Redesigning a nanobody against a Terrabacteria acyltransferase: sixteen variants at one interface

Target, an acyltransferase from the Terrabacteria group (possibly one domain of it): MDINDLLAHLNRGEAVEGGSELHRVMIDGLSGSITIGDGVLIGHNVVLATLNHDIDPRKRSTMHSAPIVIGKNVWIGAKATVVPNVTIGDGAVIAAGAVVTKDVPANVIVGGVPAKIIKKIETSQE
Starting nanobody, 122 residues: QVQLQESGGGSVQAGGSLKLSCAASGRTSGINAMGWFRQAPGQDREFVATILRGGGTVYADSVKGRFTISRDNAKNTGYLQMNSLKPEDTAVYYCAAAEEPQLDIEKWFAYWGQGTQVTVSS

Both chains are numbered sequentially from the first residue shown, so the nanobody numbers do not follow an antibody scheme. All structures and outcomes here were computed, and no binding change was checked by measurement.

The nanobody sat on a largely nonpolar patch of the target, built around Trp75, Val93, Ile109, Ile118 and Ile121, with acidic Glu21 at one edge and Glu122 at another. From CDR1, Asn32 and Ala33 rested against Trp75. In CDR2, Leu52 packed on Trp75 and Ile121, Val58 covered Lys119 and Ile121, Arg53 formed a salt bridge with Glu21, and Thr57 paired backbone to backbone with Glu122. Framework Lys64 formed a salt bridge with Glu122 as well. CDR3 supplied Glu100, Pro101, Leu103 and Trp108. Pro101 lay among Trp75, Gly77, Val93 and Ala95, with a backbone hydrogen bond to Ala96. This starting design was the first reference.

1. The first variant carried leucine in place of Asn32 in CDR1. It was a poorer predicted binder, and the reference stayed as it was. Asn32 had packed on the target's Leu41 and Trp75, and Leu32 did the same in the model. The contacts therefore do not explain the loss, even though a greasy side chain might seem well suited to these two neighbors.

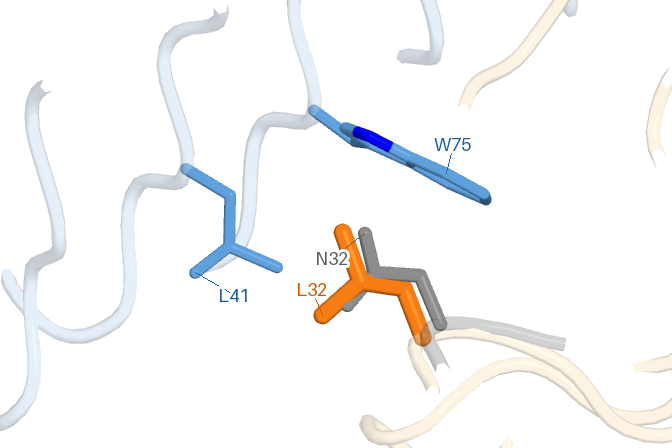
Leucine in place of Asn32, with the old side chain in gray, the new one in orange and target residues Leu41 and Trp75 in blue. These views use one predicted model apiece and draw its polar contacts as dashes; the text follows the consensus of the predictions, so the two can differ.

2. Two CDR2 replacements came together next: phenylalanine in place of Leu52 and asparagine in place of Gly54. Predicted binding was far weaker, and neither was kept. Leu52 had packed on the target's Trp75 and Ile121, while Gly54 had made no lasting contact. The modelling did not settle on a reliable placement for the variant, so its new contacts cannot be read. The larger phenylalanine ring may have been too bulky for the space leucine filled, but the pair was not separated.

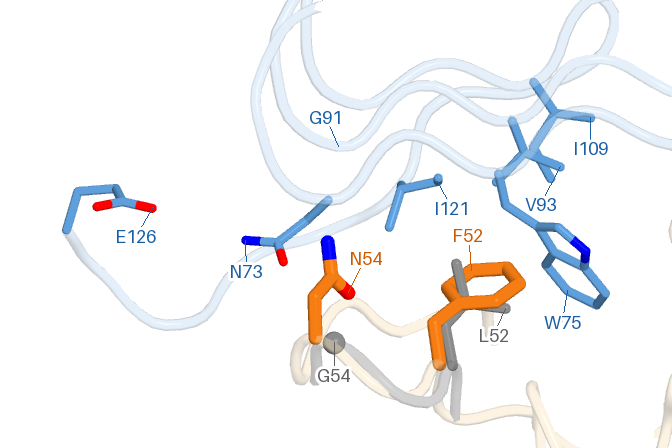
Phenylalanine in place of Leu52 and asparagine in place of Gly54, near target residues Trp75, Val93 and Ile121.

3. This variant had proline in place of Gly56, also in CDR2. The predicted effect was strongly negative, and the glycine was retained. Gly56 had only grazed the target's Ile121 and Glu122, so little direct contact was at stake. Proline is much more rigid than glycine, and the loop may not have been able to keep its shape. No dependable pose emerged to test that idea.

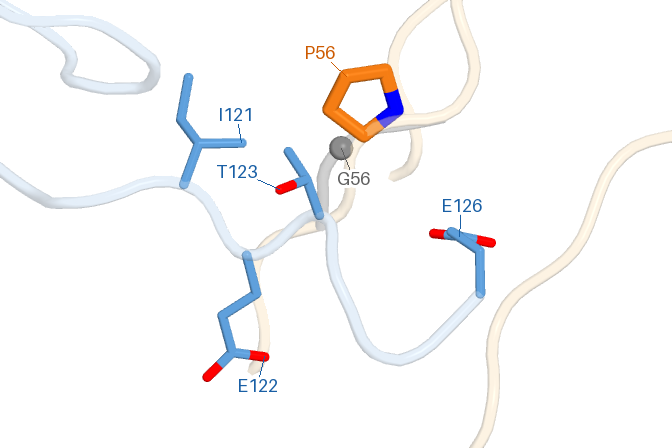
Proline in place of Gly56, near target residues Ile121, Glu122 and Thr123.

4. Here alanine stood in place of Gly55 and serine in place of Gly56. The pair was predicted to diminish binding, and the reference was unchanged. Ala55 gained a hydrogen bond from its backbone to the target's Ser124, and Ser56 still only brushed its neighbors. Meanwhile the binder's Leu52 lost its packing on Ile121. That lost nonpolar contact probably outweighed the new hydrogen bond, though the model cannot say which replacement caused it.

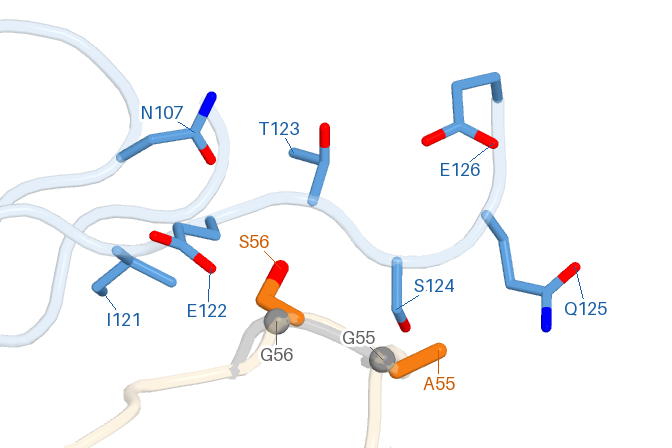
Alanine in place of Gly55 and serine in place of Gly56, near target residues Ile121, Glu122 and Ser124.

5. Arginine was placed in place of Thr57, near the end of CDR2. Predicted binding was stronger, and Arg57 was carried into the reference. Thr57 had paired with the target's Glu122 through backbone atoms alone, and Arg57 preserved that pairing. Its longer side chain also formed a hydrogen bond to the backbone of Ser124, a likely source of the gain.

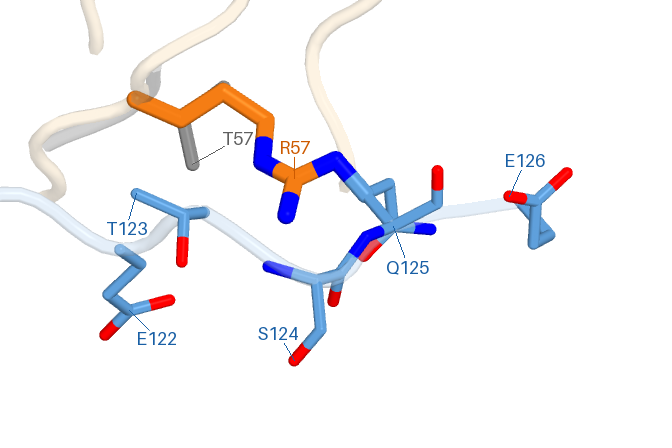
Arginine in place of Thr57, near target residues Glu122, Thr123 and Ser124.

6. In CDR3, serine in place of Gln102 was combined with glutamate in place of Leu103. The double variant was a better predicted binder, and both replacements joined the reference. Residue 102 touched the target's Ala95 and Ala96 only lightly before and after. Glu103 kept the packing of Leu103 on Gly111 and Ile118 and added a side-chain hydrogen bond to the backbone of Gly112, which may account for the improvement. It came despite the loss of Arg57's hydrogen bond to Ser124.

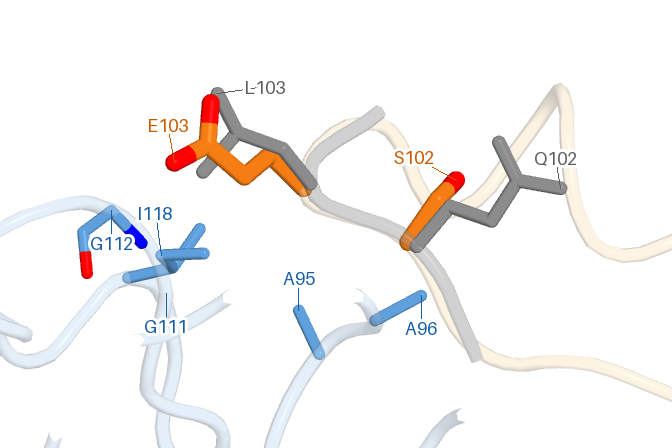
Serine in place of Gln102 and glutamate in place of Leu103, near target residues Ala95, Gly111, Gly112 and Ile118.

7. The next variant returned threonine in place of Arg57 and put isoleucine in place of Val58. Predicted binding was about level with the reference, which kept Arg57 and Val58. Thr57 held the backbone pairing with the target's Glu122, and Ile58 packed on Lys119 and Ile121 just as valine had. Arg57 had already lost its extra hydrogen bond, which may be why removing it cost little. The salt bridge between the binder's Arg53 and the target's Glu21 also disappeared, without a clear penalty.

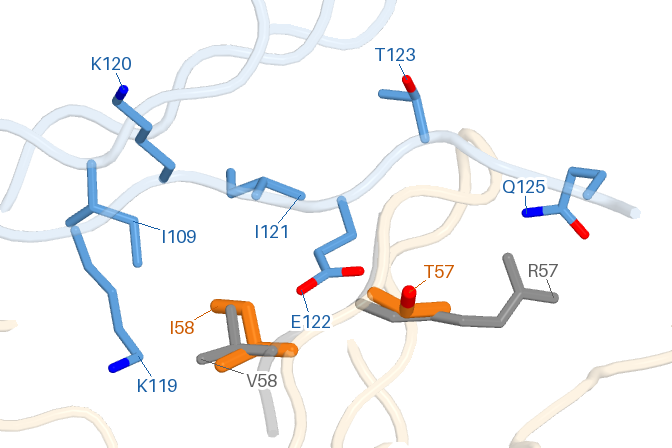
Threonine in place of Arg57 and isoleucine in place of Val58, near target residues Lys119, Ile121 and Glu122.

8. Serine in place of Arg53 was paired with tyrosine in place of Pro101. The variant was a much poorer predicted binder, and the reference did not change. Arg53 had bridged to Glu21 and packed on Leu41, while Pro101 had nestled among Trp75, Gly77, Val93 and Ala95 and bonded to Ala96 through its backbone. Tyrosine is far larger than proline and may not have fitted there. With no trustworthy pose and two replacements at once, the blame cannot be assigned.

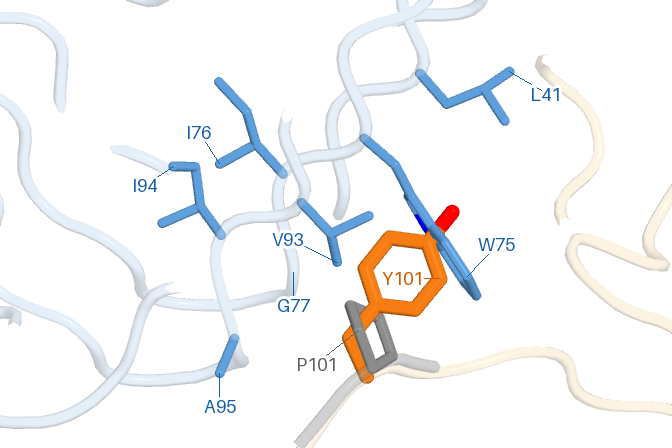
Tyrosine in place of Pro101, with the variant laid onto the earlier design's pose, near target residues Trp75, Gly77, Val93 and Ala95.

9. Two more CDR2 positions changed in this variant, with serine in place of Gly55 and tryptophan in place of Tyr59. The predicted effect was close to neutral, and neither was adopted. Ser55 made only light contact with the target's Glu122 and Ser124, and Trp59 packed on Glu122 much as tyrosine had, one aromatic ring standing in for another. The Arg53 to Glu21 salt bridge was again lost with little apparent consequence.

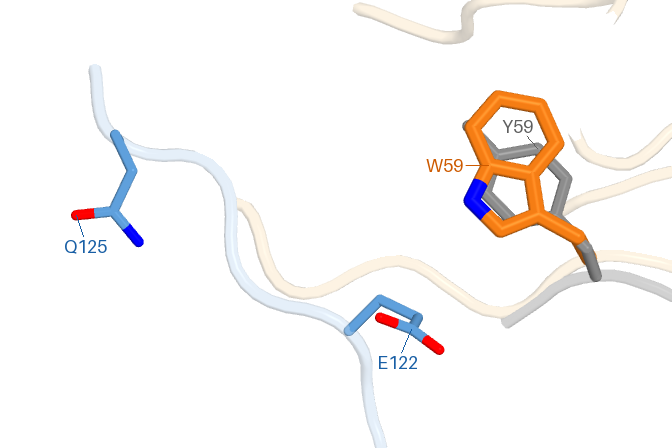
Tryptophan in place of Tyr59, near target residues Glu122 and Gln125.

10. Serine in place of Leu52 and glutamate in place of Arg53 were tried together. Predicted binding fell sharply, and the reference kept its leucine and arginine. Serine is too small and polar to replace leucine's nonpolar packing on Trp75 and Ile121, and glutamate would put a negative charge where arginine had met the target's Glu21. Either could plausibly do harm, but the model gave no firm pose from which to choose.

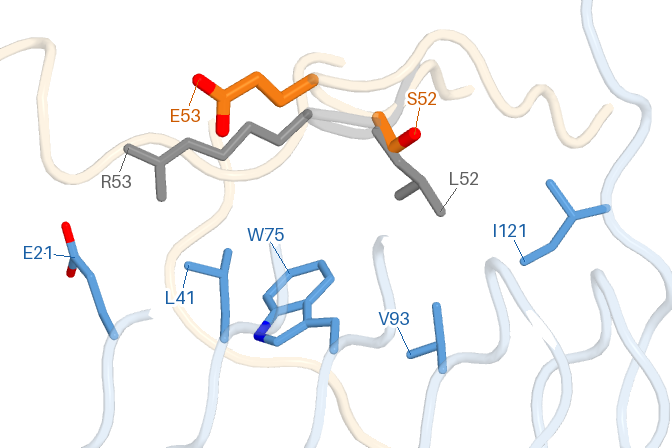
Serine in place of Leu52 and glutamate in place of Arg53, near target residues Glu21, Trp75 and Ile121.

11. Phenylalanine appeared in place of Leu52 once more, now with glutamine in place of Glu100 in CDR3. This variant was predicted to bind far more weakly, and it was set aside. Glu100 had packed on the target's Gly77, Ala78 and Ala96, with a side-chain hydrogen bond to the backbone of Ala78. Glutamine is similar in size but lacks the charge. Phenylalanine at 52 had now featured in two large losses, each time with a partner, so it is a suspect rather than a proven cause.

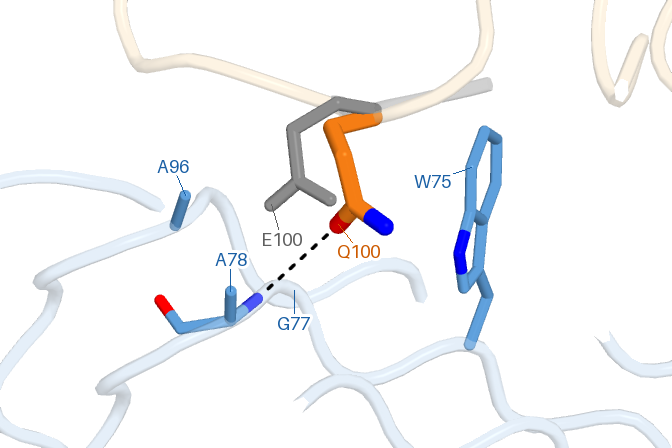
Glutamine in place of Glu100, near target residues Gly77, Ala78 and Ala96.

12. Alanine in place of Ser29, in CDR1, accompanied glycine in place of Glu103. The pair was a poorer predicted binder, and the reference stood. Residue 29 made no steady contact in either form. Gly103, having no side chain, lost the packing on Gly111 and Ile118 and the hydrogen bond to the backbone of Gly112, leaving a faint touch on Ala95. Those losses are the likeliest explanation.

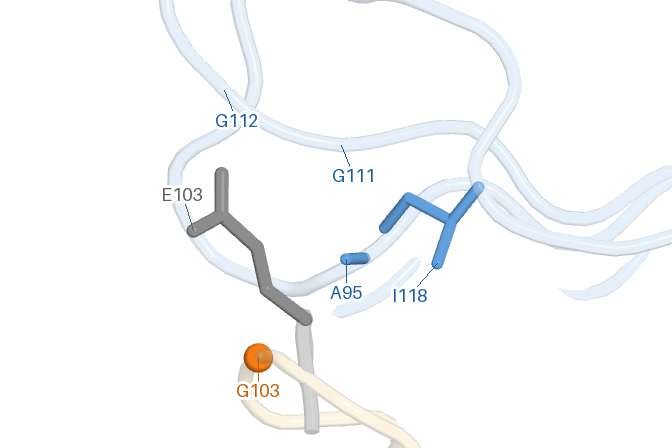
Glycine in place of Glu103, near target residues Gly111, Gly112 and Ile118.

13. Proline in place of Asn32 was joined by lysine in place of Arg53. Predicted binding was stronger, and both replacements entered the reference. Pro32 packed on Leu41 and Trp75 as asparagine had. Lys53 gave up the salt bridge with Glu21 and the packing on Leu41, but its side chain formed a hydrogen bond to the backbone of Gly19. Elsewhere, the binder's Leu52 added packing on Val93 and Ile105 on Ile109. This extra nonpolar contact may have helped, though the model does not show which replacement brought it.

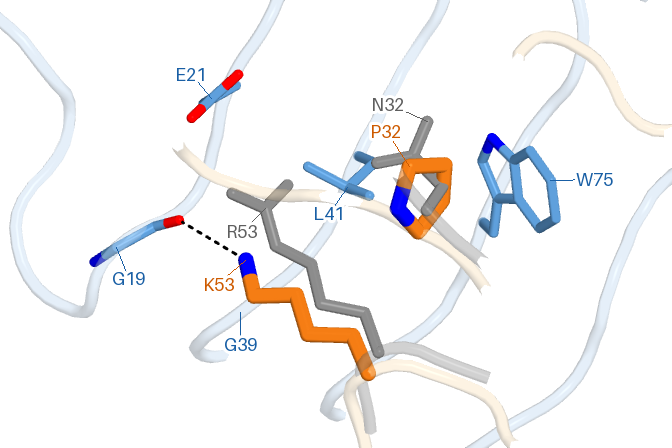
Proline in place of Asn32 and lysine in place of Arg53, near target residues Gly19, Glu21, Leu41 and Trp75.

14. Valine in place of Tyr59 and threonine in place of Ser102 made up this variant. It was predicted to bind about as well as the reference, which was left alone. Both positions had only skimmed the target, residue 59 at Glu122 and residue 102 at Ala95 and Ala96, and both still did. Lys53 picked up a hydrogen bond to the backbone of Gly39, with no visible benefit.

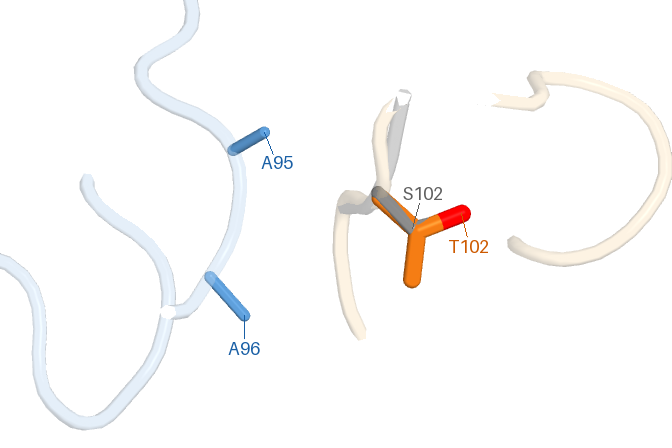
Threonine in place of Ser102, near target residues Ala95 and Ala96.

15. Isoleucine in place of Leu52 was tested with glutamine in place of Val58. The predicted effect was negative, and neither was taken up. Ile52 still packed on Val93 and Ile121 but no longer on Trp75, and Gln58 kept Lys119 while losing Ile121. Reduced nonpolar contact is a reasonable explanation. New contacts from Ser29 to Glu21 and from Lys53 to Leu41 did not make up for it.

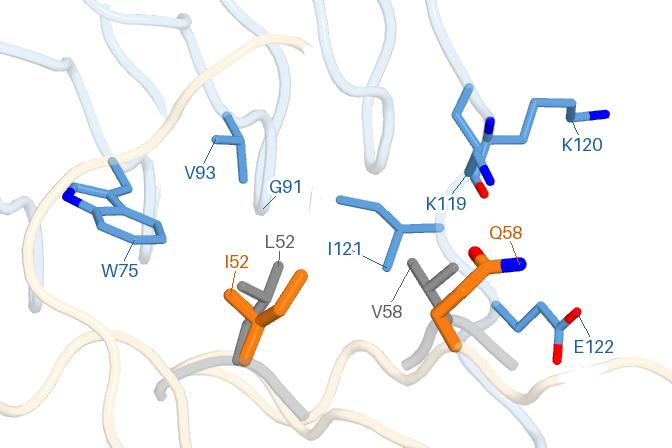
Isoleucine in place of Leu52 and glutamine in place of Val58, near target residues Trp75, Val93, Lys119 and Ile121.

16. The last variant had histidine in place of Gly54 and tyrosine in place of Pro101. Predicted binding was far weaker, and the reference remained. Gly54 had only grazed the target's Asn73, whereas Pro101 held its full set of contacts with Trp75, Gly77, Val93, Ala95 and Ala96. The size of tyrosine is again a plausible problem, but the pose was unreliable and the histidine cannot be excluded.

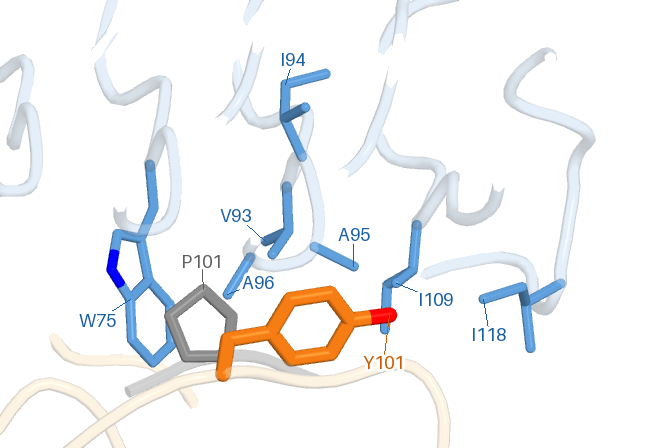
Tyrosine in place of Pro101, near target residues Trp75, Val93, Ala95 and Ala96.

The best design was therefore the reference set by variant 13, carrying Pro32, Lys53, Arg57, Ser102 and Glu103. It was predicted to bind far better than the starting nanobody, with a confidently modelled interface: QVQLQESGGGSVQAGGSLKLSCAASGRTSGIPAMGWFRQAPGQDREFVATILKGGGRVYADSVKGRFTISRDNAKNTGYLQMNSLKPEDTAVYYCAAAEEPSEDIEKWFAYWGQGTQVTVSS

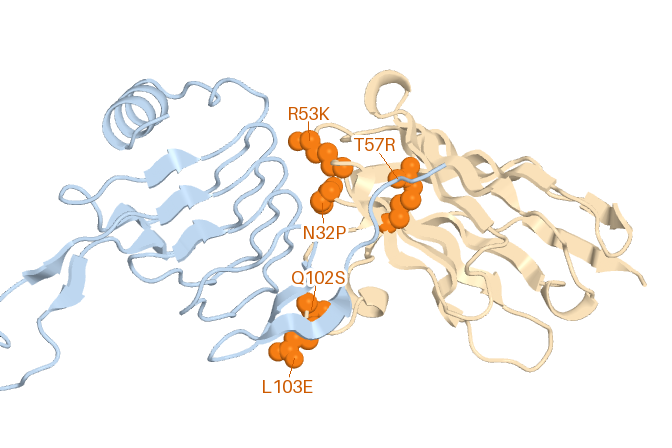
The whole final complex, with the target in pale blue, the binder in pale orange and the side chains that differ from the start as orange spheres.

What this target appears to want is a snug nonpolar center with well-placed polar contacts around it. The predictions favor leucine at 52, over Trp75, Val93 and Ile121; every variant that changed it lost ground, though always with a partner replacement. Position 58 suits a branched nonpolar residue, valine or isoleucine, against Lys119 and Ile121. Pro101 and Trp108 complete the center, and tyrosine at 101 is best avoided, since both variants containing it fell far behind. At 103, the predictions favor glutamate, which can pack on Ile118 and also reach the backbone of Gly112. Glu100 contacts Ala78 in a similar way and is prudent to keep.

Around the edge, lysine served well at 53, near Gly19, whereas serine and glutamate there appeared only in failed pairs. Arginine at 57 helped when introduced, but later looked interchangeable with threonine. Proline at 32 came in with a gain and leucine there with a loss, for reasons the contacts do not reveal. Positions 59 and 102 tolerated change. Among the CDR2 glycines, proline at 56 is the clearest thing to avoid; 54 is safer left alone, and 55 accepted serine without apparent cost.